The target is a ParE-like toxin domain-containing protein from a Poribacteria bacterium, possibly just one domain of it.

Target sequence: MNNSQFEHIRNQKFITLLRKLPTHIQRRAAKQFQILQDHPLYPSLHFKKVSGLWSLRITDDYRALGYEENGTIIWFWIGKHDEYERRI

Starting nanobody, numbered sequentially rather than by an antibody scheme: QVQLQESGGGLVQPGGSLRLSCAASGRTISRDLMSWFRQAPGKEREFVAVALPGGSDTFYADSVQGRFTVSRDDAKNTVYLQMNSLKPEDTAVYYCAIAVDLDRDSGLAYWGQGTQVTVSA

This is the structural model for those sequences.
Amino acid sequence: MNNSQFEHIRNQKFITLLRKLPTHIQRRAAKQFQILQDHPLYPSLHFKKVSGLWSLRITDDYRALGYEENGTIIWFWIGKHDEYERRI
Amino acid sequence: QVQLQESGGGLVQPGGSLRLSCAASGRTISRDLMSWFRQAPGKEREFVAVALPGGSDTFYADSVQGRFTVSRDDAKNTVYLQMNSLKPEDTAVYYCAIAVDLDRDSGLAYWGQGTQVTVSA
Repeated sequence: MNNSQFEHIRNQKFITLLRKLPTHIQRRAAKQFQILQDHPLYPSLHFKKVSGLWSLRITDDYRALGYEENGTIIWFWIGKHDEYERRI
Repeated sequence: QVQLQESGGGLVQPGGSLRLSCAASGRTISRDLMSWFRQAPGKEREFVAVALPGGSDTFYADSVQGRFTVSRDDAKNTVYLQMNSLKPEDTAVYYCAIAVDLDRDSGLAYWGQGTQVTVSA
């Protein structure tokens, strides 16, 4: 699938998580989603799919996760990437 | 060698329940993002559910919200999908998957072989 051909929706669970984050992360998320909609291939976005889930870089420490449905990516989670990348 | 083995599929009547298991070997999954996907004949594989590390943060596709529960037993290195109130449209092969380091060069993606769930009167 071409990364530039998706609609993007942030669902209610995403919004609830976003509101709990520091204000500067919330502002960065808004900027990253604007860039994603306008220029989805920008390398700094790290917009990619692994094992069926889509990932978007918000900052060095924060990521958003989404799943694909009928040409739309539904973003359901935002948080620190250490929460799912912790090594043994 | 990382391997995922799904089990627990079968034939069930509408309204029934099944519990799928995904046992992992070759890797400790306690810090992994564990997902379930499904694929019906002639359709694209679709997201069902995901459990983040720690077991309490779970997310679901709208079509299964309230009926399916993903959980994990890290001591058994296993993730589960409890499927209740099953409908014929839930008929599919169900796959579990690990997404490791979604933004790193490793590109690691692990999928199981799948287990068939058939919901039929």

The site spans target strands (including K48, V50, R63, L65, F76 and W77), loops (H46, S51, G52) and helices (including K13, Y84 and E85). All structures and binding effects here come from a prediction model, not from measurement. Each mutant is made from the best design so far, the incumbent.

## Position 106

What does S to L at position 106 in CDR3 do? Predicted binding is about the same, so the starting design stays. Neither side chain touches the target steadily, though binder R31 and L102 lose some contacts.

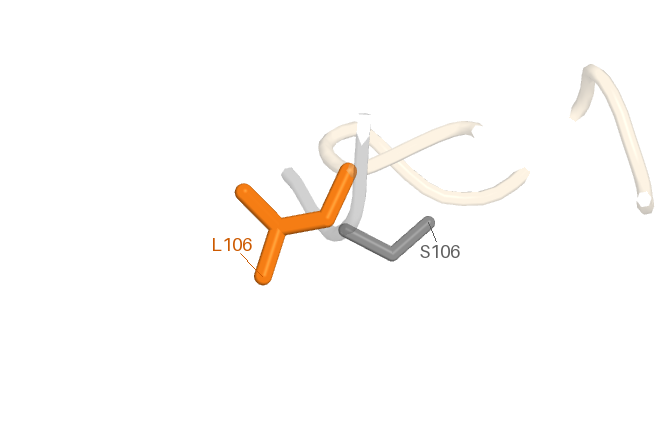
S to L at 106, with no target residue near enough to draw; close-ups show old side chains gray, new ones orange and target residues blue. Each close-up shows one of several predicted models, with close polar atoms joined by dashes; the text counts only contacts that most of the models share.

## Positions 33, 52 and 59

How do L to S at position 33, L to W at 52 and F to E at 59 fare? The mutant is far less likely to bind, by the model, and cannot be placed reliably. In the incumbent these CDR1 and CDR2 residues cover target Y84, W77 and F76, among others. Polar or charged replacements probably suit that aromatic surface poorly, though no mutation is isolated.

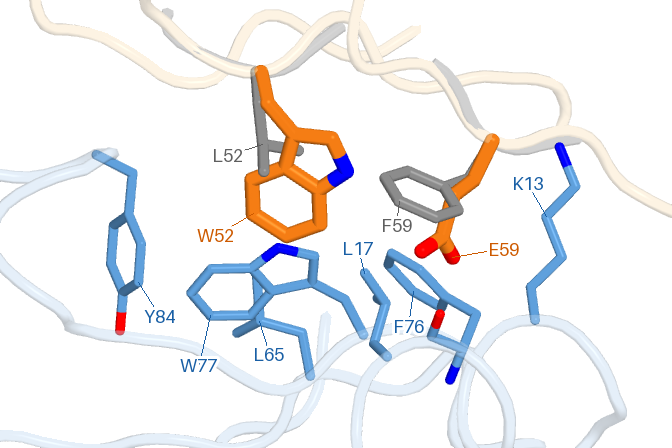
F to E at 59 and L to W at 52, overlaid on the earlier pose near target F76 and W77.

## Position 50

What about V to G at position 50 in CDR2? The modelled interaction gets weaker. Valine rests against target F76, and glycine has no side chain to fill that hydrophobic space.

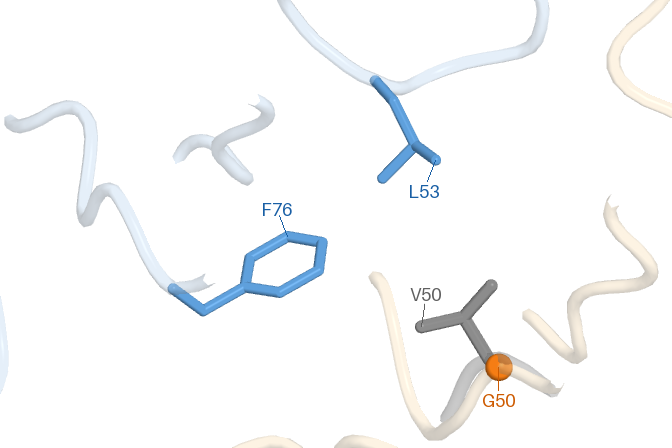
V to G at 50, near target L53 and F76.

## Positions 33, 102 and 109

What follows from L to V at position 33, L to F at 102 and A to L at 109? Predicted binding is much weaker, with no trustworthy pose. Binder L102 normally nestles among target V50, S55, L65 and Y84, and A109 meets target S51. Extra bulk may crowd either spot, or the shorter valine may lose target Y84.

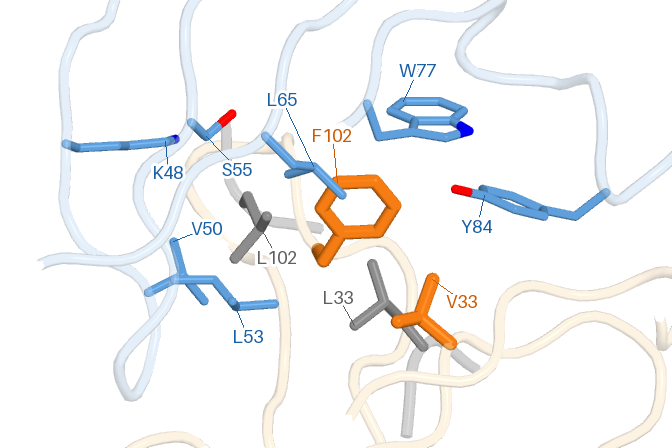
L to F at 102 and L to V at 33, near target V50, L65 and Y84.

## Positions 35 and 50

How does the model treat S to Y at position 35 in CDR1 with V to L at 50? The pair is predicted to be very damaging, and the pose becomes uncertain. The original serine only grazes target L53, while the valine already reaches target F76, so larger replacements may overfill the space.

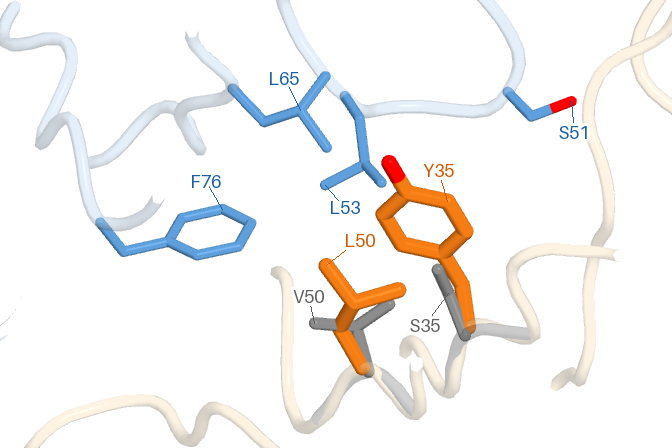
S to Y at 35 and V to L at 50, overlaid on the earlier pose near target L53 and F76.

## Position 31

What happens with R to N at position 31 in CDR1? It is predicted to be tolerated, without displacing the incumbent. Both residues lie against target R86, and removing the like charge brings no evident gain.

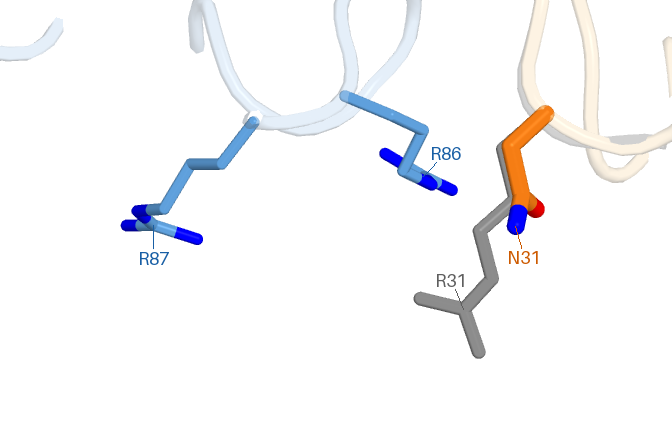
R to N at 31, near target R86 and R87.

## Position 109

And A to G at position 109 in CDR3? This mutant is predicted to bind more tightly and becomes the incumbent. Alanine presses on target S51, whereas glycine just brushes target V50 and S51. Losing the methyl group may let the chains settle together, or free the CDR3 backbone.

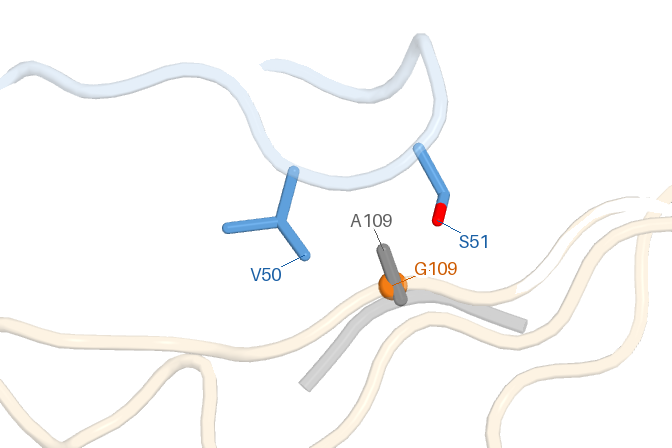
A to G at 109, beside target V50 and S51.

## Positions 35 and 109

What comes of S to D at position 35 with G to L at 109? Predicted binding is far weaker, and no dependable pose emerges. Leucine may not fit beside target S51, though the new charge at 35, where serine has no steady contact, could also be responsible.

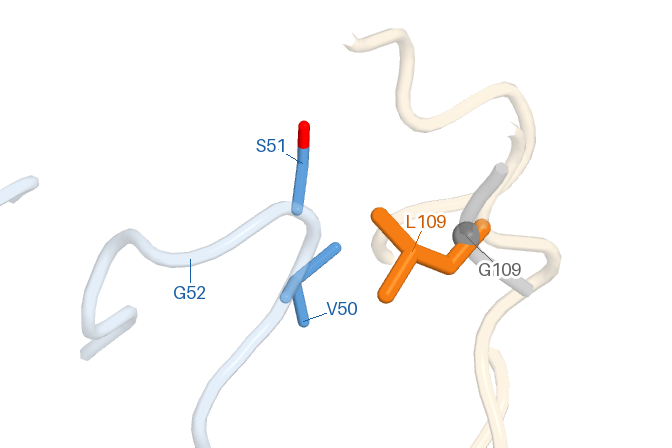
G to L at 109, near target V50, S51 and G52.

## Positions 102, 104 and 106

How does CDR3 respond to L to I at position 102, R to G at 104 and S to L at 106? The modelled interaction gets stronger, and all three are kept. Binder I102 leaves the target, while L106 takes over the packing against target V50 and the backbone hydrogen bond to target K48. Binder G104 now bonds through its backbone to target R63, which also forms a salt bridge with binder D105. Leucine at 106 alone made no difference earlier, so the gain probably depends on the rearranged loop.

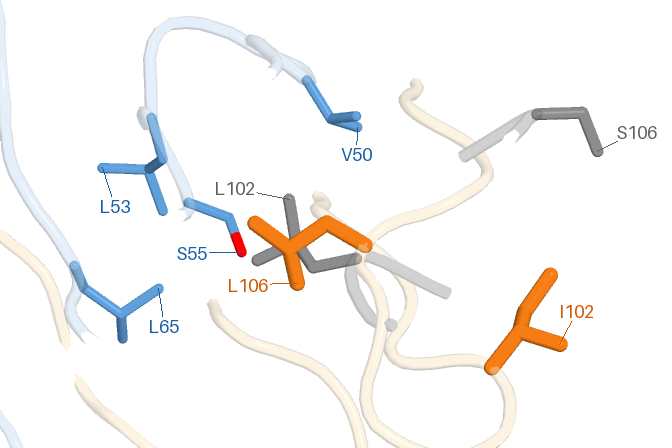
L to I at 102 and S to L at 106 near target V50, S55 and L65, with the old binder overlaid on the new pose.

## Positions 52, 104 and 109

What do L to I at position 52, G to R at 104 and G to S at 109 bring? The mutant is predicted to bind much more weakly. Isoleucine keeps target W77 and serine adds hydrogen bonds to target S51, but binder 104, D105 and L106 lose their bonds to target R63, H46 and K48. Binder D103 picks up R63, yet the disturbance to the loop seems to outweigh the gains.

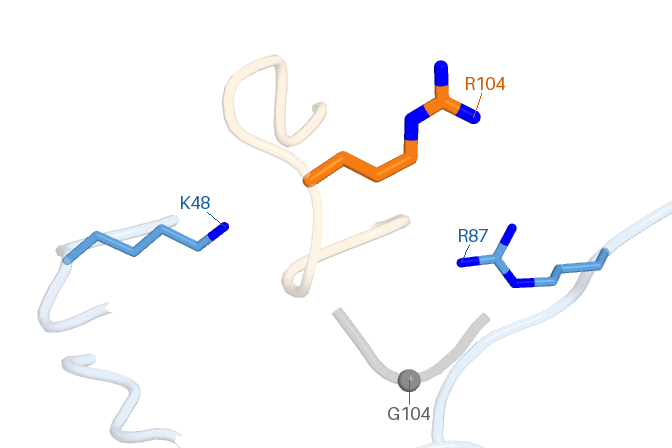
G to R at 104 near target K48 and R87, with the old binder overlaid on the new pose.

## Positions 101, 105 and 106

How do D to E at position 101, D to N at 105 and L to K at 106 compare with the incumbent? Predicted binding is weaker. Glutamate slips off target Y84, and neutral asparagine loses the salt bridge to target R63 and the hydrogen bond to H46. Lysine abandons target V50, S55 and K48, plausibly because a positive charge suits neither a hydrophobic patch nor a neighbouring lysine.

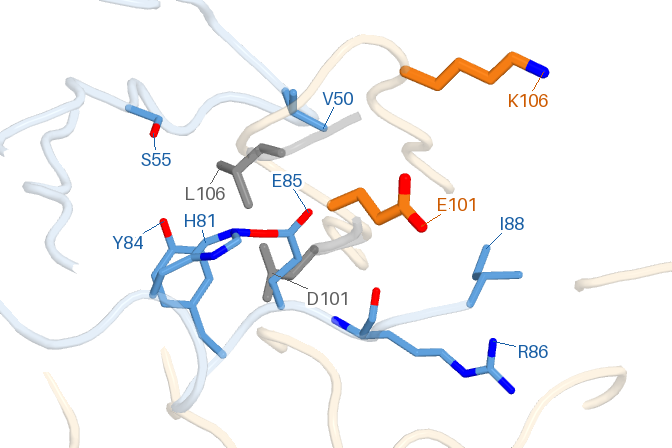
D to E at 101 and L to K at 106, near target V50, S55, Y84 and E85.

## Positions 52, 59 and 101

What about L to V at position 52, F to H at 59 and D to N at 101? Together they are predicted to be severely damaging. Asparagine trades repulsion from target E85 for a hydrogen bond, and valine still reaches target W77. The smaller, more polar histidine loses W77, a plausible but unisolated cause.

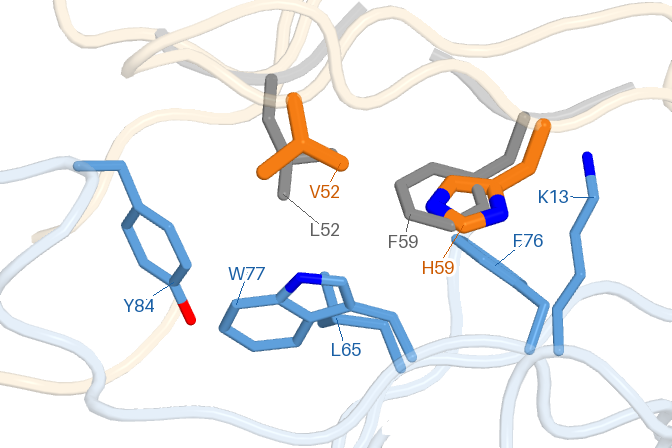
F to H at 59 and L to V at 52, near target K13, F76 and W77.

## Positions 57 and 59

What is the effect of D to G at position 57 and F to I at 59, both in CDR2? By the model, the mutant is much less likely to bind. Glycine gives up a salt bridge to target R87. Isoleucine retains target K13 and F76 but misses W77, hinting that hydrophobicity cannot replace the ring's reach, though either loss could matter.

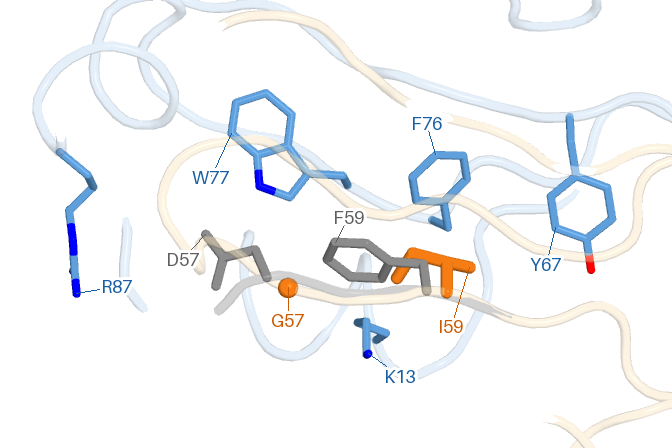
F to I at 59 and D to G at 57, near target F76, W77 and R87.

## Positions 34, 103 and 106

Where do M to A at position 34, D to R at 103 and L to V at 106 lead? Predicted binding hardly changes, and the incumbent stands. Binder 34 has no steady contact either way. Valine loses leucine's hold on target K48, V50 and S55, while arginine gains a backbone hydrogen bond to target R63, so the effects may cancel.

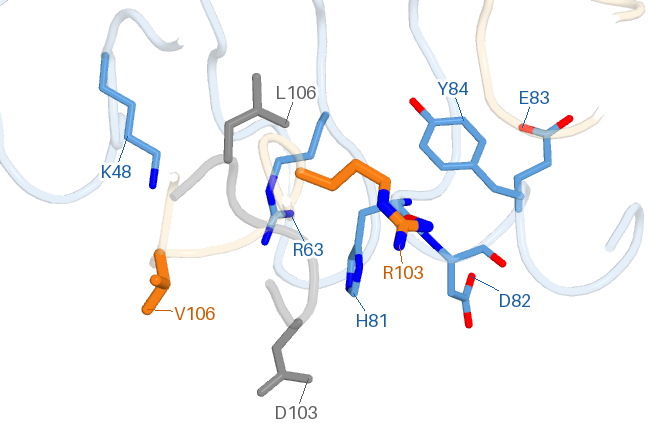
L to V at 106 and D to R at 103 near target K48 and R63, with the old binder overlaid on the new pose.

## Position 108

What does L to V at position 108 in CDR3 do? It is predicted to be tolerated but is not kept. Both side chains merely skim target V50, so little seems to depend on their length.

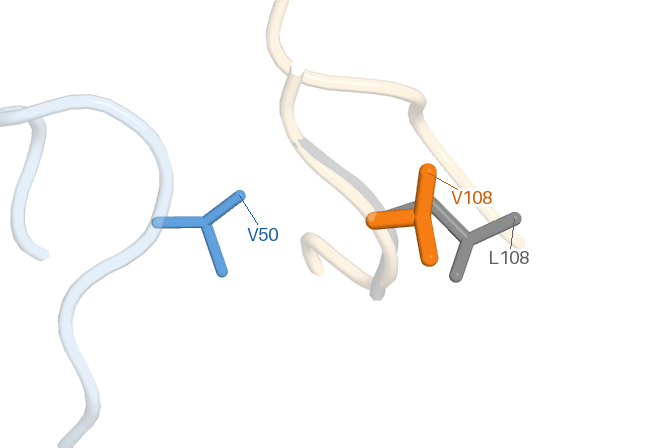
L to V at 108, near target V50.

## Positions 53 and 109

How do P to G at position 53 in CDR2 and G to D at 109 fare? The modelled interaction gets far weaker. Proline's packing on target Y84 gives way to a backbone hydrogen bond. Aspartate bonds to target S51, but binder Y110 loses its own bond there. A looser CDR2 or crowding at 109 could explain the drop.

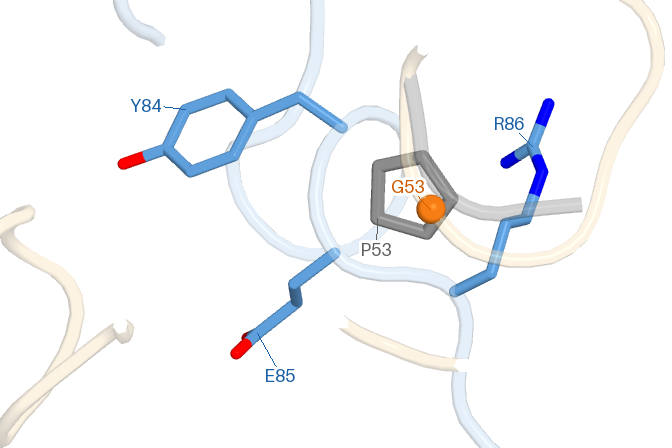
P to G at 53, near target Y84, E85 and R86.

## Positions 101 and 103

What results from D to F at position 101 and D to G at 103? The pair is predicted to be advantageous and is carried forward. Binder D101 sat near the like-charged target E85; phenylalanine instead packs among target R63, L65, W77, H81, Y84 and E85. Position 103 stays peripheral, while binder G104 gains a backbone hydrogen bond to E85. Filling this pocket and shedding negative charge probably both help, though the mutations are not separated.

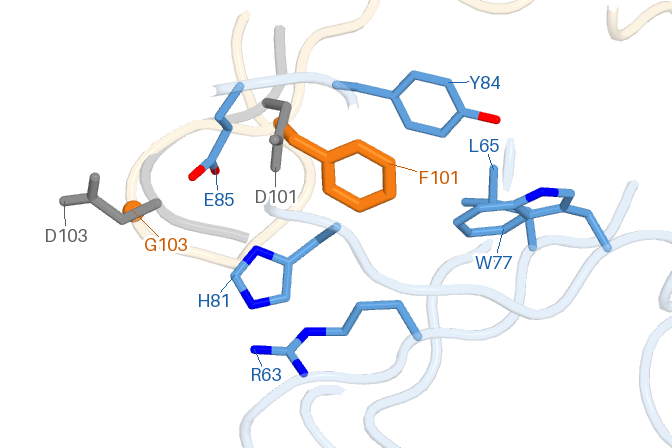
D to F at 101 and D to G at 103, near target R63, W77, Y84 and E85.

## The design and its target

That mutant is the overall best, with a confidently modelled interface and far stronger predicted binding than the start. It carries F101, I102, G103, G104, L106 and G109, all in CDR3.

Final sequence: QVQLQESGGGLVQPGGSLRLSCAASGRTISRDLMSWFRQAPGKEREFVAVALPGGSDTFYADSVQGRFTVSRDDAKNTVYLQMNSLKPEDTAVYYCAIAVFIGGDLGLGYWGQGTQVTVSA

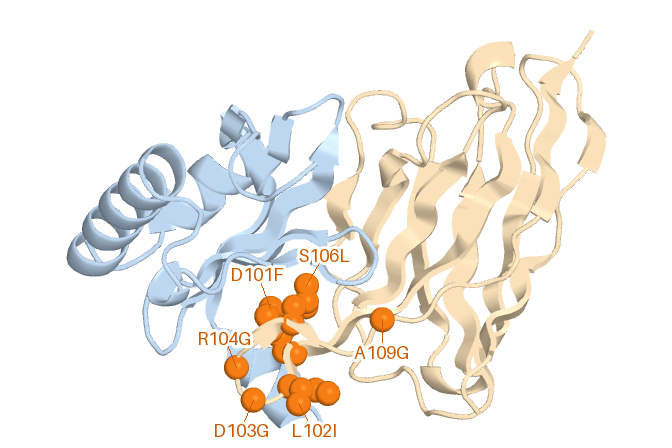
The final complex, with the target pale blue, the binder pale orange and mutated side chains as orange spheres.

What does this target want? The predictions favor hydrophobic cover for its aromatic residues: binder V50 on target F76, L52 and P53 around W77 and Y84, F59 across F76 and W77, and an aromatic ring at 101 in the pocket beside Y84. Binder framework residues F37, F47 and W111 cover the stretch from target S51 to L53.

In CDR3 they favor a flexible glycine at 104, an acidic 105 facing target K48 and R63, and an aliphatic 106 by target V50, although most of this evidence comes from combined mutations. Glycine does best at 109, next to target S51. The predictions argue against bulk there, against replacing binder F59 or removing the side chain of binder V50, and against trading established packing for extra hydrogen bonds.